# Nanobody variants against a CdiI immunity protein

The target is a CdiI immunity protein domain-containing protein from Methylocaldum, possibly just one domain of it. The site considered here is a surface formed by its helices.

Target sequence: MMSSFPHLDSFIHIYFGQDFDLIADNMEDLVADFARSSSPDDIRALRADIARFFQQADVESAFKQVYENDIDPHAWHHTADSFLRRVDFLLSNNNP

Starting nanobody: EVQLVESGGGLVQAGGSLRLSCVASGIQFGPFDMAWYRQPPGNERDWVATIERGGPEPADSVKGRFTVSRDNAKNTLYLQMNSLEPEDTATYYCWDYDNWIWGQGTLVTVSS

Computed backbone of the complex, before any changes:
């Protein structure tokens, strides 16, 4: 009810929120840490949330509205669109 | 422009079979993954099956009953659904990991 994207919400809050630097300082290592500590089902669930996020007509506005208190993608040299696609790509490469 | 159009849905009795198609236009299917998802009434889109370079991978809930395949010459992704049950009732969507687009969906209704 409060969230339509529970796996994405948790992922962004934990890995890209206020304390992200306790885990790593770059996207590749942050995603690798998630993949190492997650089951294949959890990885598929996150990838499904990302795919479902693209049901929205304006991905940039939707991402800002939901995650503006956790992350500004431009600080990572991405748009919201490119950030989400990069995360999915990294997840696909870390899936044994 | 790239579009995905699903077809093959309809009303079917429990125990029956259906074959869904997803046709891409505006681009040739590449080597990238394609997937089927379904959205039961009042629920989120759930993963059903993906076809990868390594072959098809169905979700546990449909393993042995559903088979995903594709025909690159026809730019078409297929979902063969056997032994259908009322809980398989949903709108079925294809998702293209190369172009990052959804199809419009095709409704499958399974009655007892």

No binding has been measured: every structure and outcome here is a computed prediction. Residues are numbered sequentially along each chain, not by an antibody scheme. All substitutions are in the nanobody, and each variant is compared with the working design, the best so far. At first this is the starting nanobody, which cannot be placed reliably on the target.

## The CDR3 and CDR2 loops

Q: What does asparagine 99 to aspartate do in CDR3?

A: It is predicted to weaken binding. Neither version docks reliably, so contacts cannot explain the cost of the added charge.

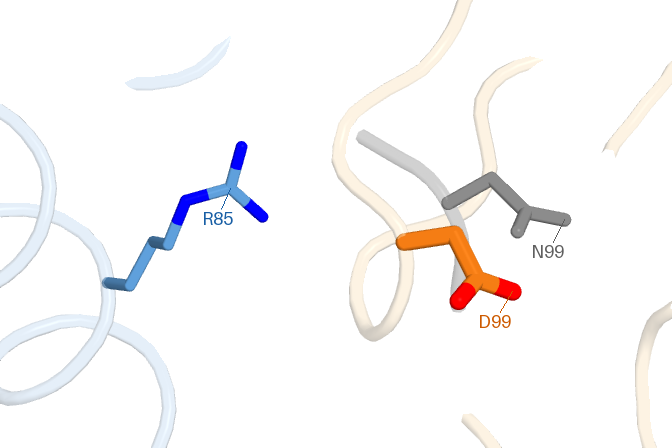
Asparagine 99 to aspartate near target Arg85, with the old side chain gray, the new one orange and target residues blue. In every panel, a dashed line is a polar contact in that particular model; the description keeps to bonds found in a majority of the models.

Q: How does tryptophan 95 to glutamine fare in CDR3?

A: This is a predicted loss. A large aromatic ring gives way to a polar amide, and the placement stays uncertain.

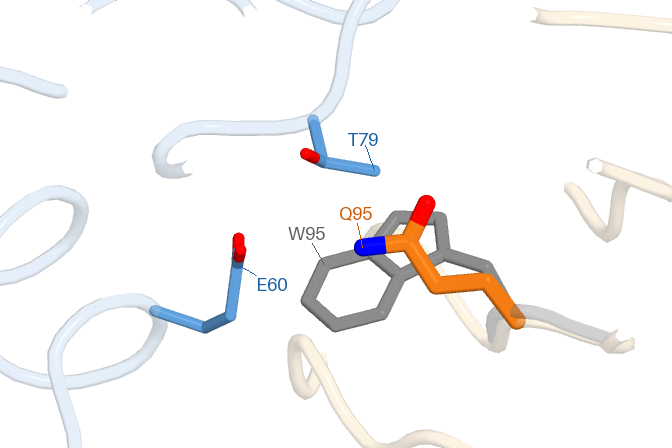
Tryptophan 95 to glutamine near target Glu60 and Thr79, with the old binder laid onto the new pose.

Q: What if CDR3 combines tryptophan 95 to alanine, tyrosine 97 to phenylalanine and tryptophan 100 to tyrosine?

A: The variant is expected to be a weaker binder. It has no dependable pose, and the three effects cannot be separated.

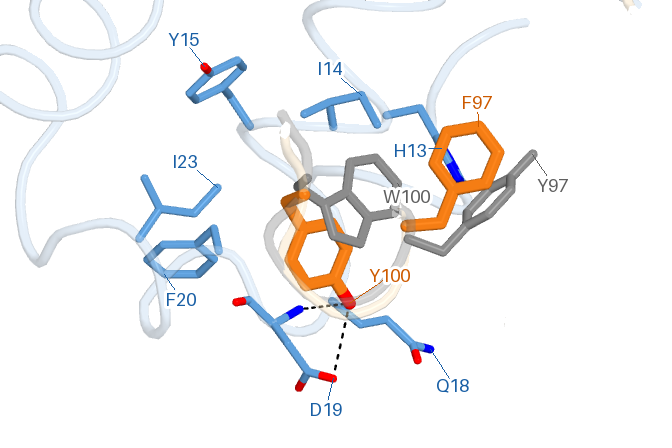
Tryptophan 100 to tyrosine and tyrosine 97 to phenylalanine near target His13, Tyr15 and Phe20, with the old binder laid onto the new pose.

Q: What about tryptophan 95 to asparagine?

A: It is predicted to diminish binding, with docking still unresolved. Every replacement tried here removes the ring, suggesting that its broad hydrophobic surface matters.

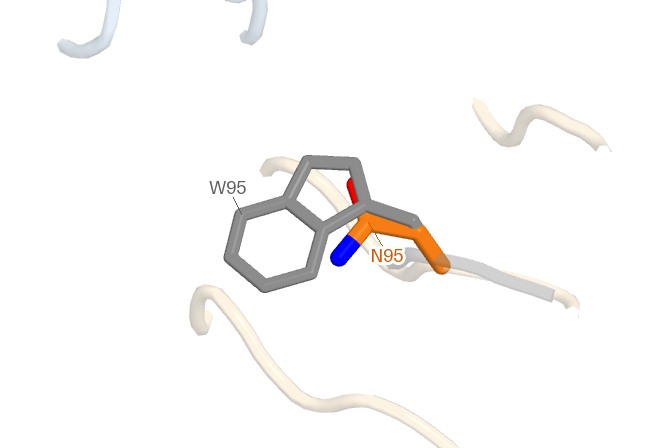
Tryptophan 95 to asparagine, with the old binder laid onto the new pose and no target residue close enough to draw.

Q: What follows from glutamate 57 to tryptophan in CDR2?

A: A predicted loss follows. Trading negative charge for aromatic bulk yields no trustworthy pose to explain it.

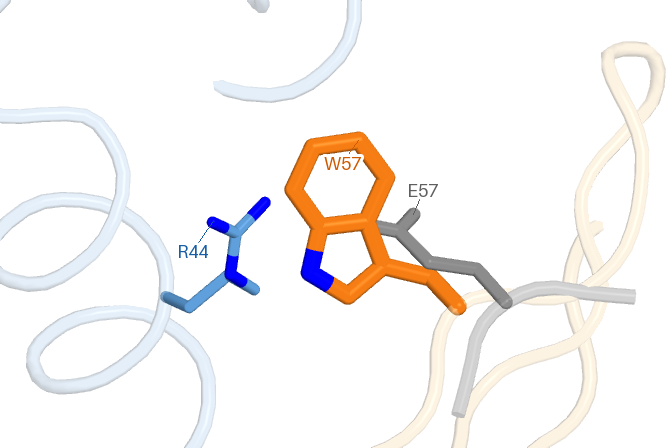
Glutamate 57 to tryptophan near target Arg44.

Q: How does tyrosine 97 to lysine fare in CDR3?

A: It is predicted to weaken binding. The flexible, positive side chain leaves docking uncertain, and the starting nanobody remains the working design.

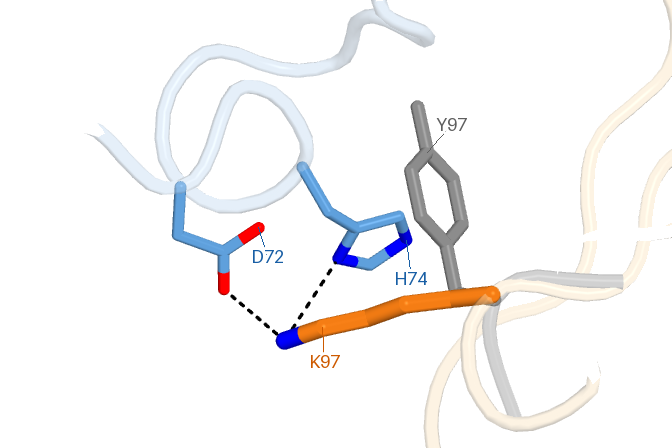
Tyrosine 97 to lysine near target Asp72 and His74, with the old binder laid onto the new pose.

## CDR1 and the other loops

Q: What does aspartate 33 to glutamate do in CDR1?

A: It is predicted to boost binding greatly. A well-defined complex emerges, with the nanobody's Glu33 forming a salt bridge to target Arg47. The charge is unchanged, so the extra methylene probably supplies the necessary reach. This becomes the working design.

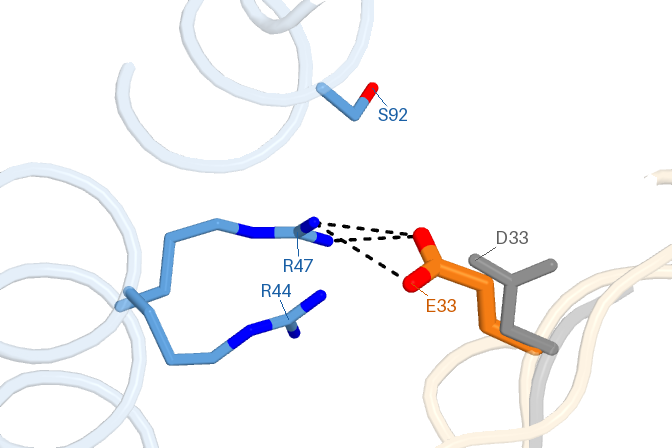
Aspartate 33 to glutamate near target Arg44, Arg47 and Ser92.

Q: What about proline 58 to tyrosine in CDR2?

A: Predicted binding is essentially unchanged. Neither residue keeps a lasting contact with the target, and the substitution is set aside.

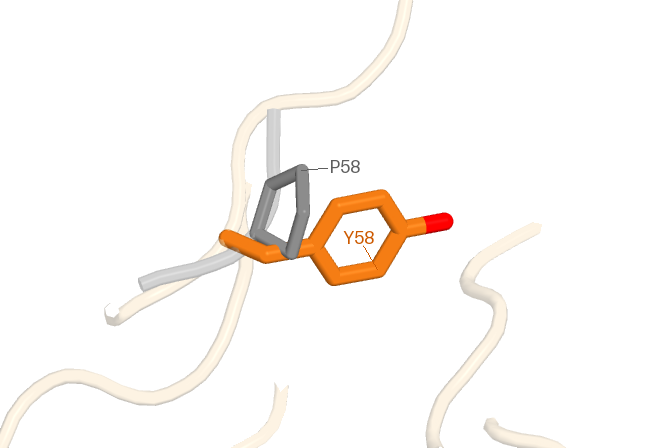
Proline 58 to tyrosine, with no target residue close enough to draw.

Q: What if phenylalanine 29 to isoleucine in CDR1 joins proline 58 to tyrosine and tryptophan 100 to tyrosine?

A: The combination is predicted to strengthen binding, and all three are carried forward. Nanobody positions 29 and 58 make no consistent target contact before or after. Its Trp100 lies against target Ile50, Phe54, Arg85 and Asp88. Tyr100 gives up Ile50, keeps the others and adds hydrogen bonds to Asp88 and the Arg85 backbone. Elsewhere, nanobody Arg45 loses its packing against target Arg52.

A ring with a hydroxyl plausibly suits this partly hydrophobic, partly polar patch, but no variant isolates its contribution.

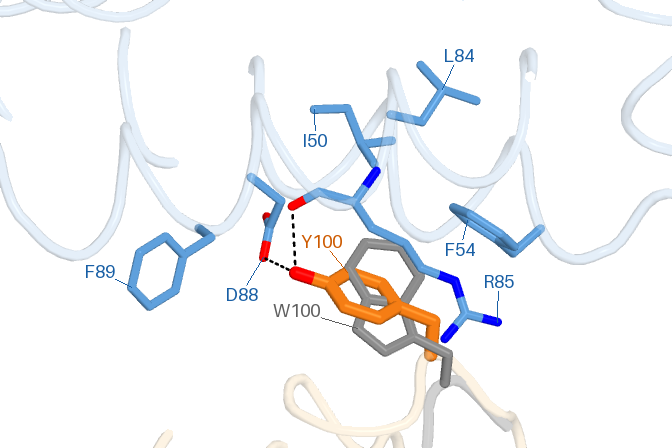
Tryptophan 100 to tyrosine among target Ile50, Phe54, Leu84, Arg85, Asp88 and Phe89.

Q: How does proline 31 to serine fare in CDR1?

A: It is a predicted gain and joins the working design. Neither residue steadily touches the target, so contacts do not explain it. Releasing proline's backbone constraint may help the loop settle.

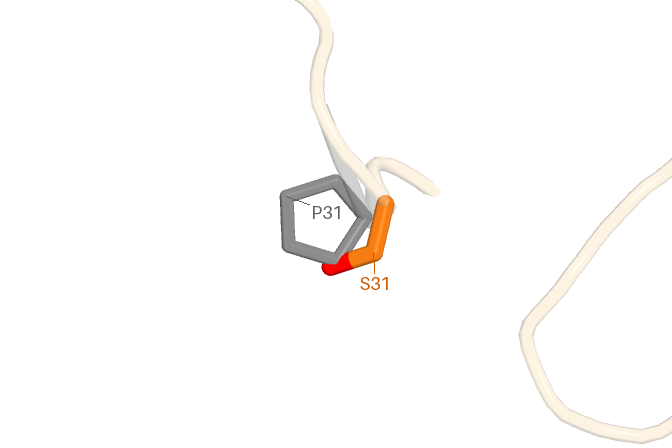
Proline 31 to serine, with no target residue close enough to draw.

## The loops facing the target's helices

Q: What does tyrosine 97 to leucine do in CDR3?

A: It is predicted to diminish binding. The nanobody's Tyr97 rests against target Arg47, whereas leucine only grazes Arg47 and Asp88. A flat ring probably fits arginine better than a short, branched chain does.

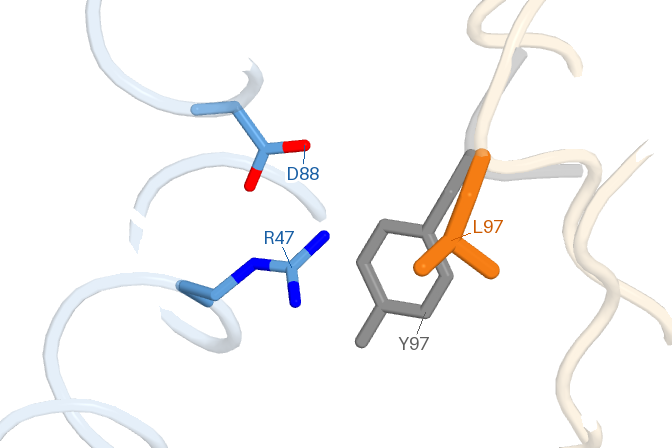
Tyrosine 97 to leucine near target Arg47 and Asp88.

Q: What if glutamate 33 to glutamine, tyrosine 97 to leucine and tyrosine 100 to serine come together?

A: The variant is expected to be a much weaker binder. It no longer docks reliably, having shed the charge that pairs with target Arg47 and two contacting rings. Leucine is unfavorable alone, but the other substitutions' shares are unknown.

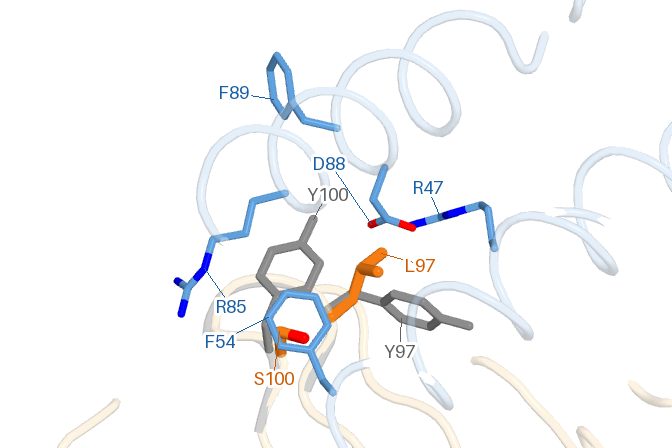
Tyrosine 100 to serine and tyrosine 97 to leucine near target Arg47, Phe54, Arg85 and Asp88, with the variant laid onto the earlier pose.

Q: What follows from threonine 50 to aspartate in CDR2?

A: Predicted binding stays about level, so the working design stands. The nanobody's Thr50 has no regular partner, while Asp50 forms a salt bridge with target Arg44. Target Arg47 switches from nanobody Glu33 to Glu52. Nanobody Arg53 gains a hydrogen bond to target Asn93, and nanobody Asn99 a backbone hydrogen bond with target Arg85. The new interactions may simply offset the lost bridge.

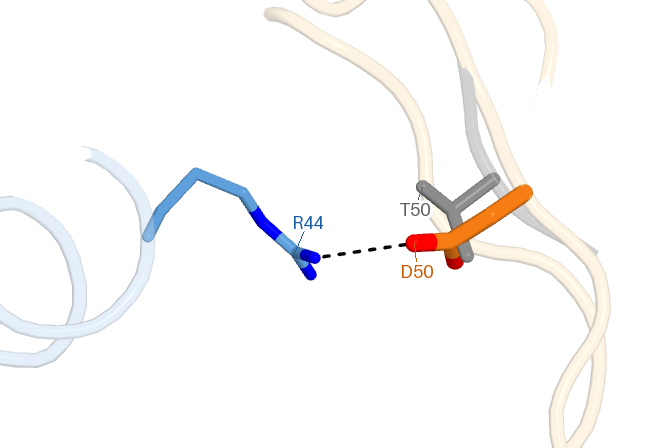
Threonine 50 to aspartate near target Arg44.

Q: How does glutamate 33 to tyrosine fare?

A: The predicted loss is large. The salt bridge to target Arg47 disappears along with any dependable pose, suggesting that a neutral ring cannot replace this carboxylate.

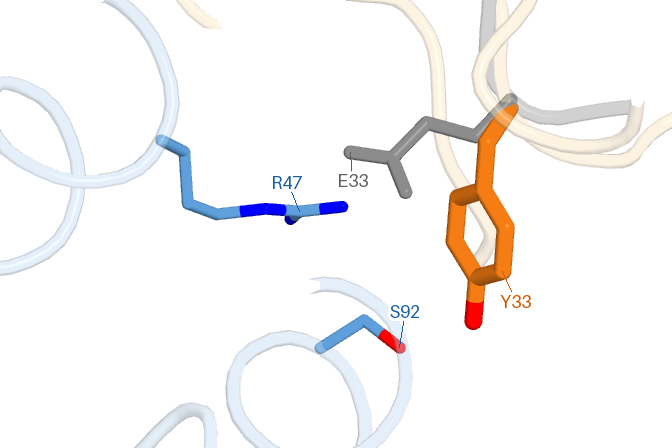
Glutamate 33 to tyrosine near target Arg47 and Ser92.

Q: What about asparagine 99 to arginine in CDR3?

A: It makes little predicted difference and is not kept. Both side chains merely brush target Arg85, perhaps too lightly for the added positive charge to matter.

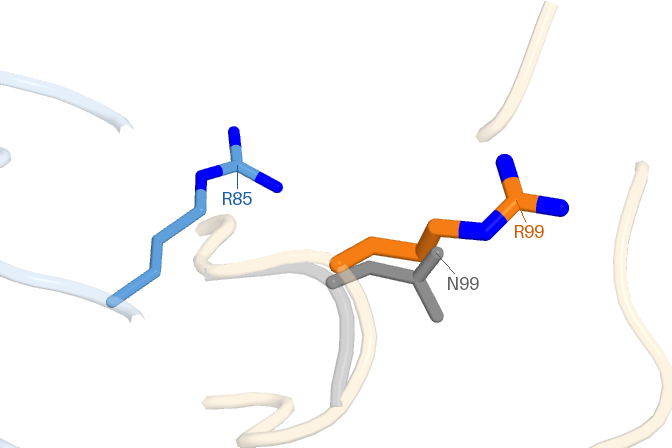
Asparagine 99 to arginine near target Arg85.

Q: What does tyrosine 97 to lysine do in the current working design?

A: It is predicted to weaken binding sharply. The ring that lies against target Arg47 is gone, and docking becomes uncertain. Repulsion between lysine and arginine may add to the lost packing.

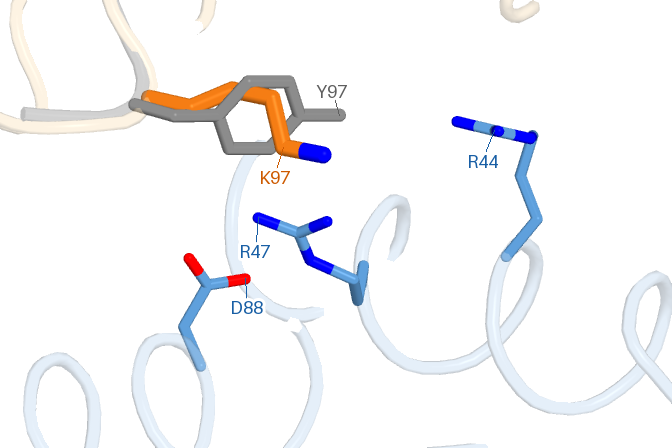
Tyrosine 97 to lysine near target Arg44, Arg47 and Asp88, with the variant laid onto the earlier pose.

Q: What if serine 31 to leucine, glutamate 57 to aspartate and tyrosine 97 to phenylalanine are combined across the three loops?

A: Together they give a large predicted loss, which contacts do not explain. Nanobody position 31 still has no steady partner, position 57 keeps its salt bridge with target Arg44, and position 97 still lies against target Arg47. Nanobody Arg45 even regains its packing with target Arg52. No single substitution can be blamed.

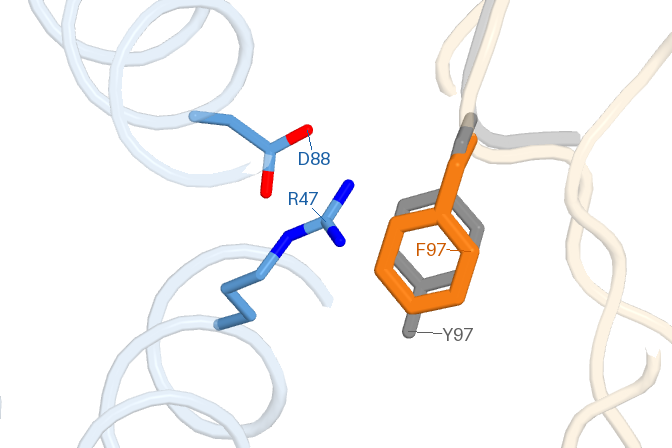
Tyrosine 97 to phenylalanine near target Arg47 and Asp88.

Q: How does glutamate 33 to proline fare?

A: This variant is expected to be a far weaker binder. Proline cannot form the salt bridge with target Arg47 and finds no stable contact instead, again pointing to a need for charge and reach.

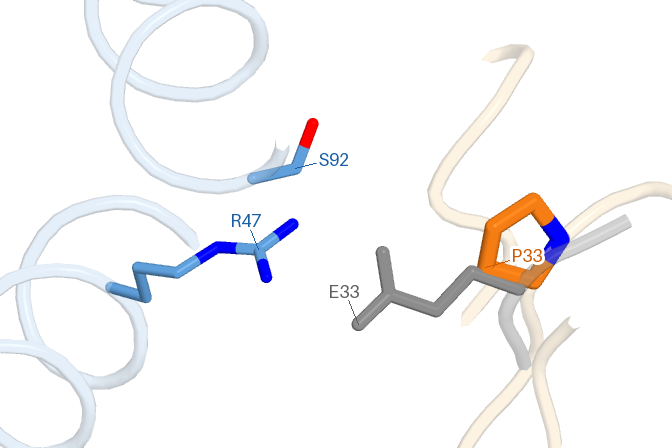
Glutamate 33 to proline near target Arg47 and Ser92.

Q: What does threonine 50 to arginine do in CDR2?

A: It is predicted to diminish binding. Where threonine has no lasting contact, arginine brings positive charge close to target Arg47. Repulsion is the likely cause, since aspartate is tolerated here.

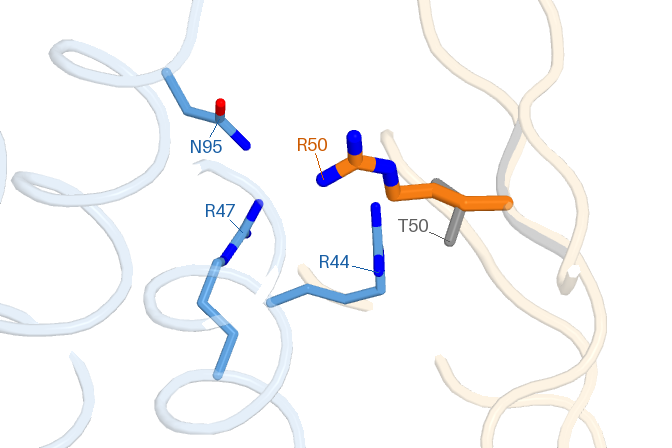
Threonine 50 to arginine near target Arg44, Arg47 and Asn95.

## The whole interface

The best design overall carries phenylalanine 29 to isoleucine, proline 31 to serine, aspartate 33 to glutamate, proline 58 to tyrosine and tryptophan 100 to tyrosine. It docks confidently and is expected to be a much stronger binder than the starting nanobody.

Final nanobody: EVQLVESGGGLVQAGGSLRLSCVASGIQIGSFEMAWYRQPPGNERDWVATIERGGPEYADSVKGRFTVSRDNAKNTLYLQMNSLEPEDTATYYCWDYDNYIWGQGTLVTVSS

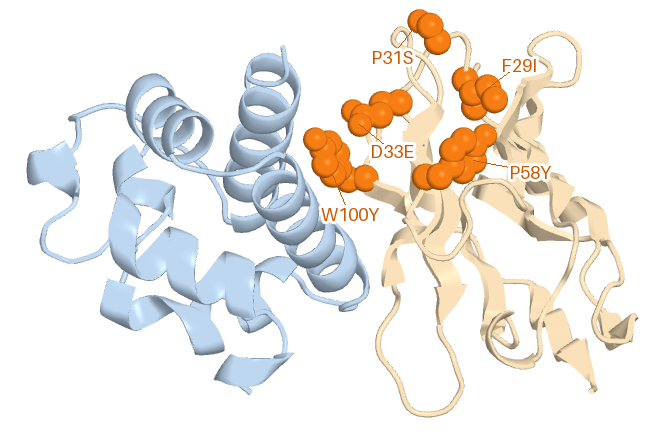
The final complex, with the target pale blue, the binder pale orange and side chains that differ from the start as orange spheres.

The predictions favor acids and aromatic rings facing the target's arginines. Target Arg47 pairs with nanobody Glu33 and lies against its Tyr97. Target Arg44 pairs with nanobody Glu57 and lies against its framework Trp47.

Aromatic side chains also cover the neighboring surface. Nanobody Trp95 meets target Ala51 and Phe54, while nanobody Tyr100 combines packing with hydrogen bonds at target Arg85 and Asp88. In the framework, Tyr37 meets target Ala48, Trp102 meets target Ala51 and Gln55, and Arg45 meets target Arg52 and Gln55, though none of these is varied.

Away from the contacts, the predictions prefer serine to proline at nanobody position 31. They disfavor shortening or neutralizing the nanobody's Glu33, removing its rings at 95 or 97, and placing positive charge at 50 or 97, next to target Arg47.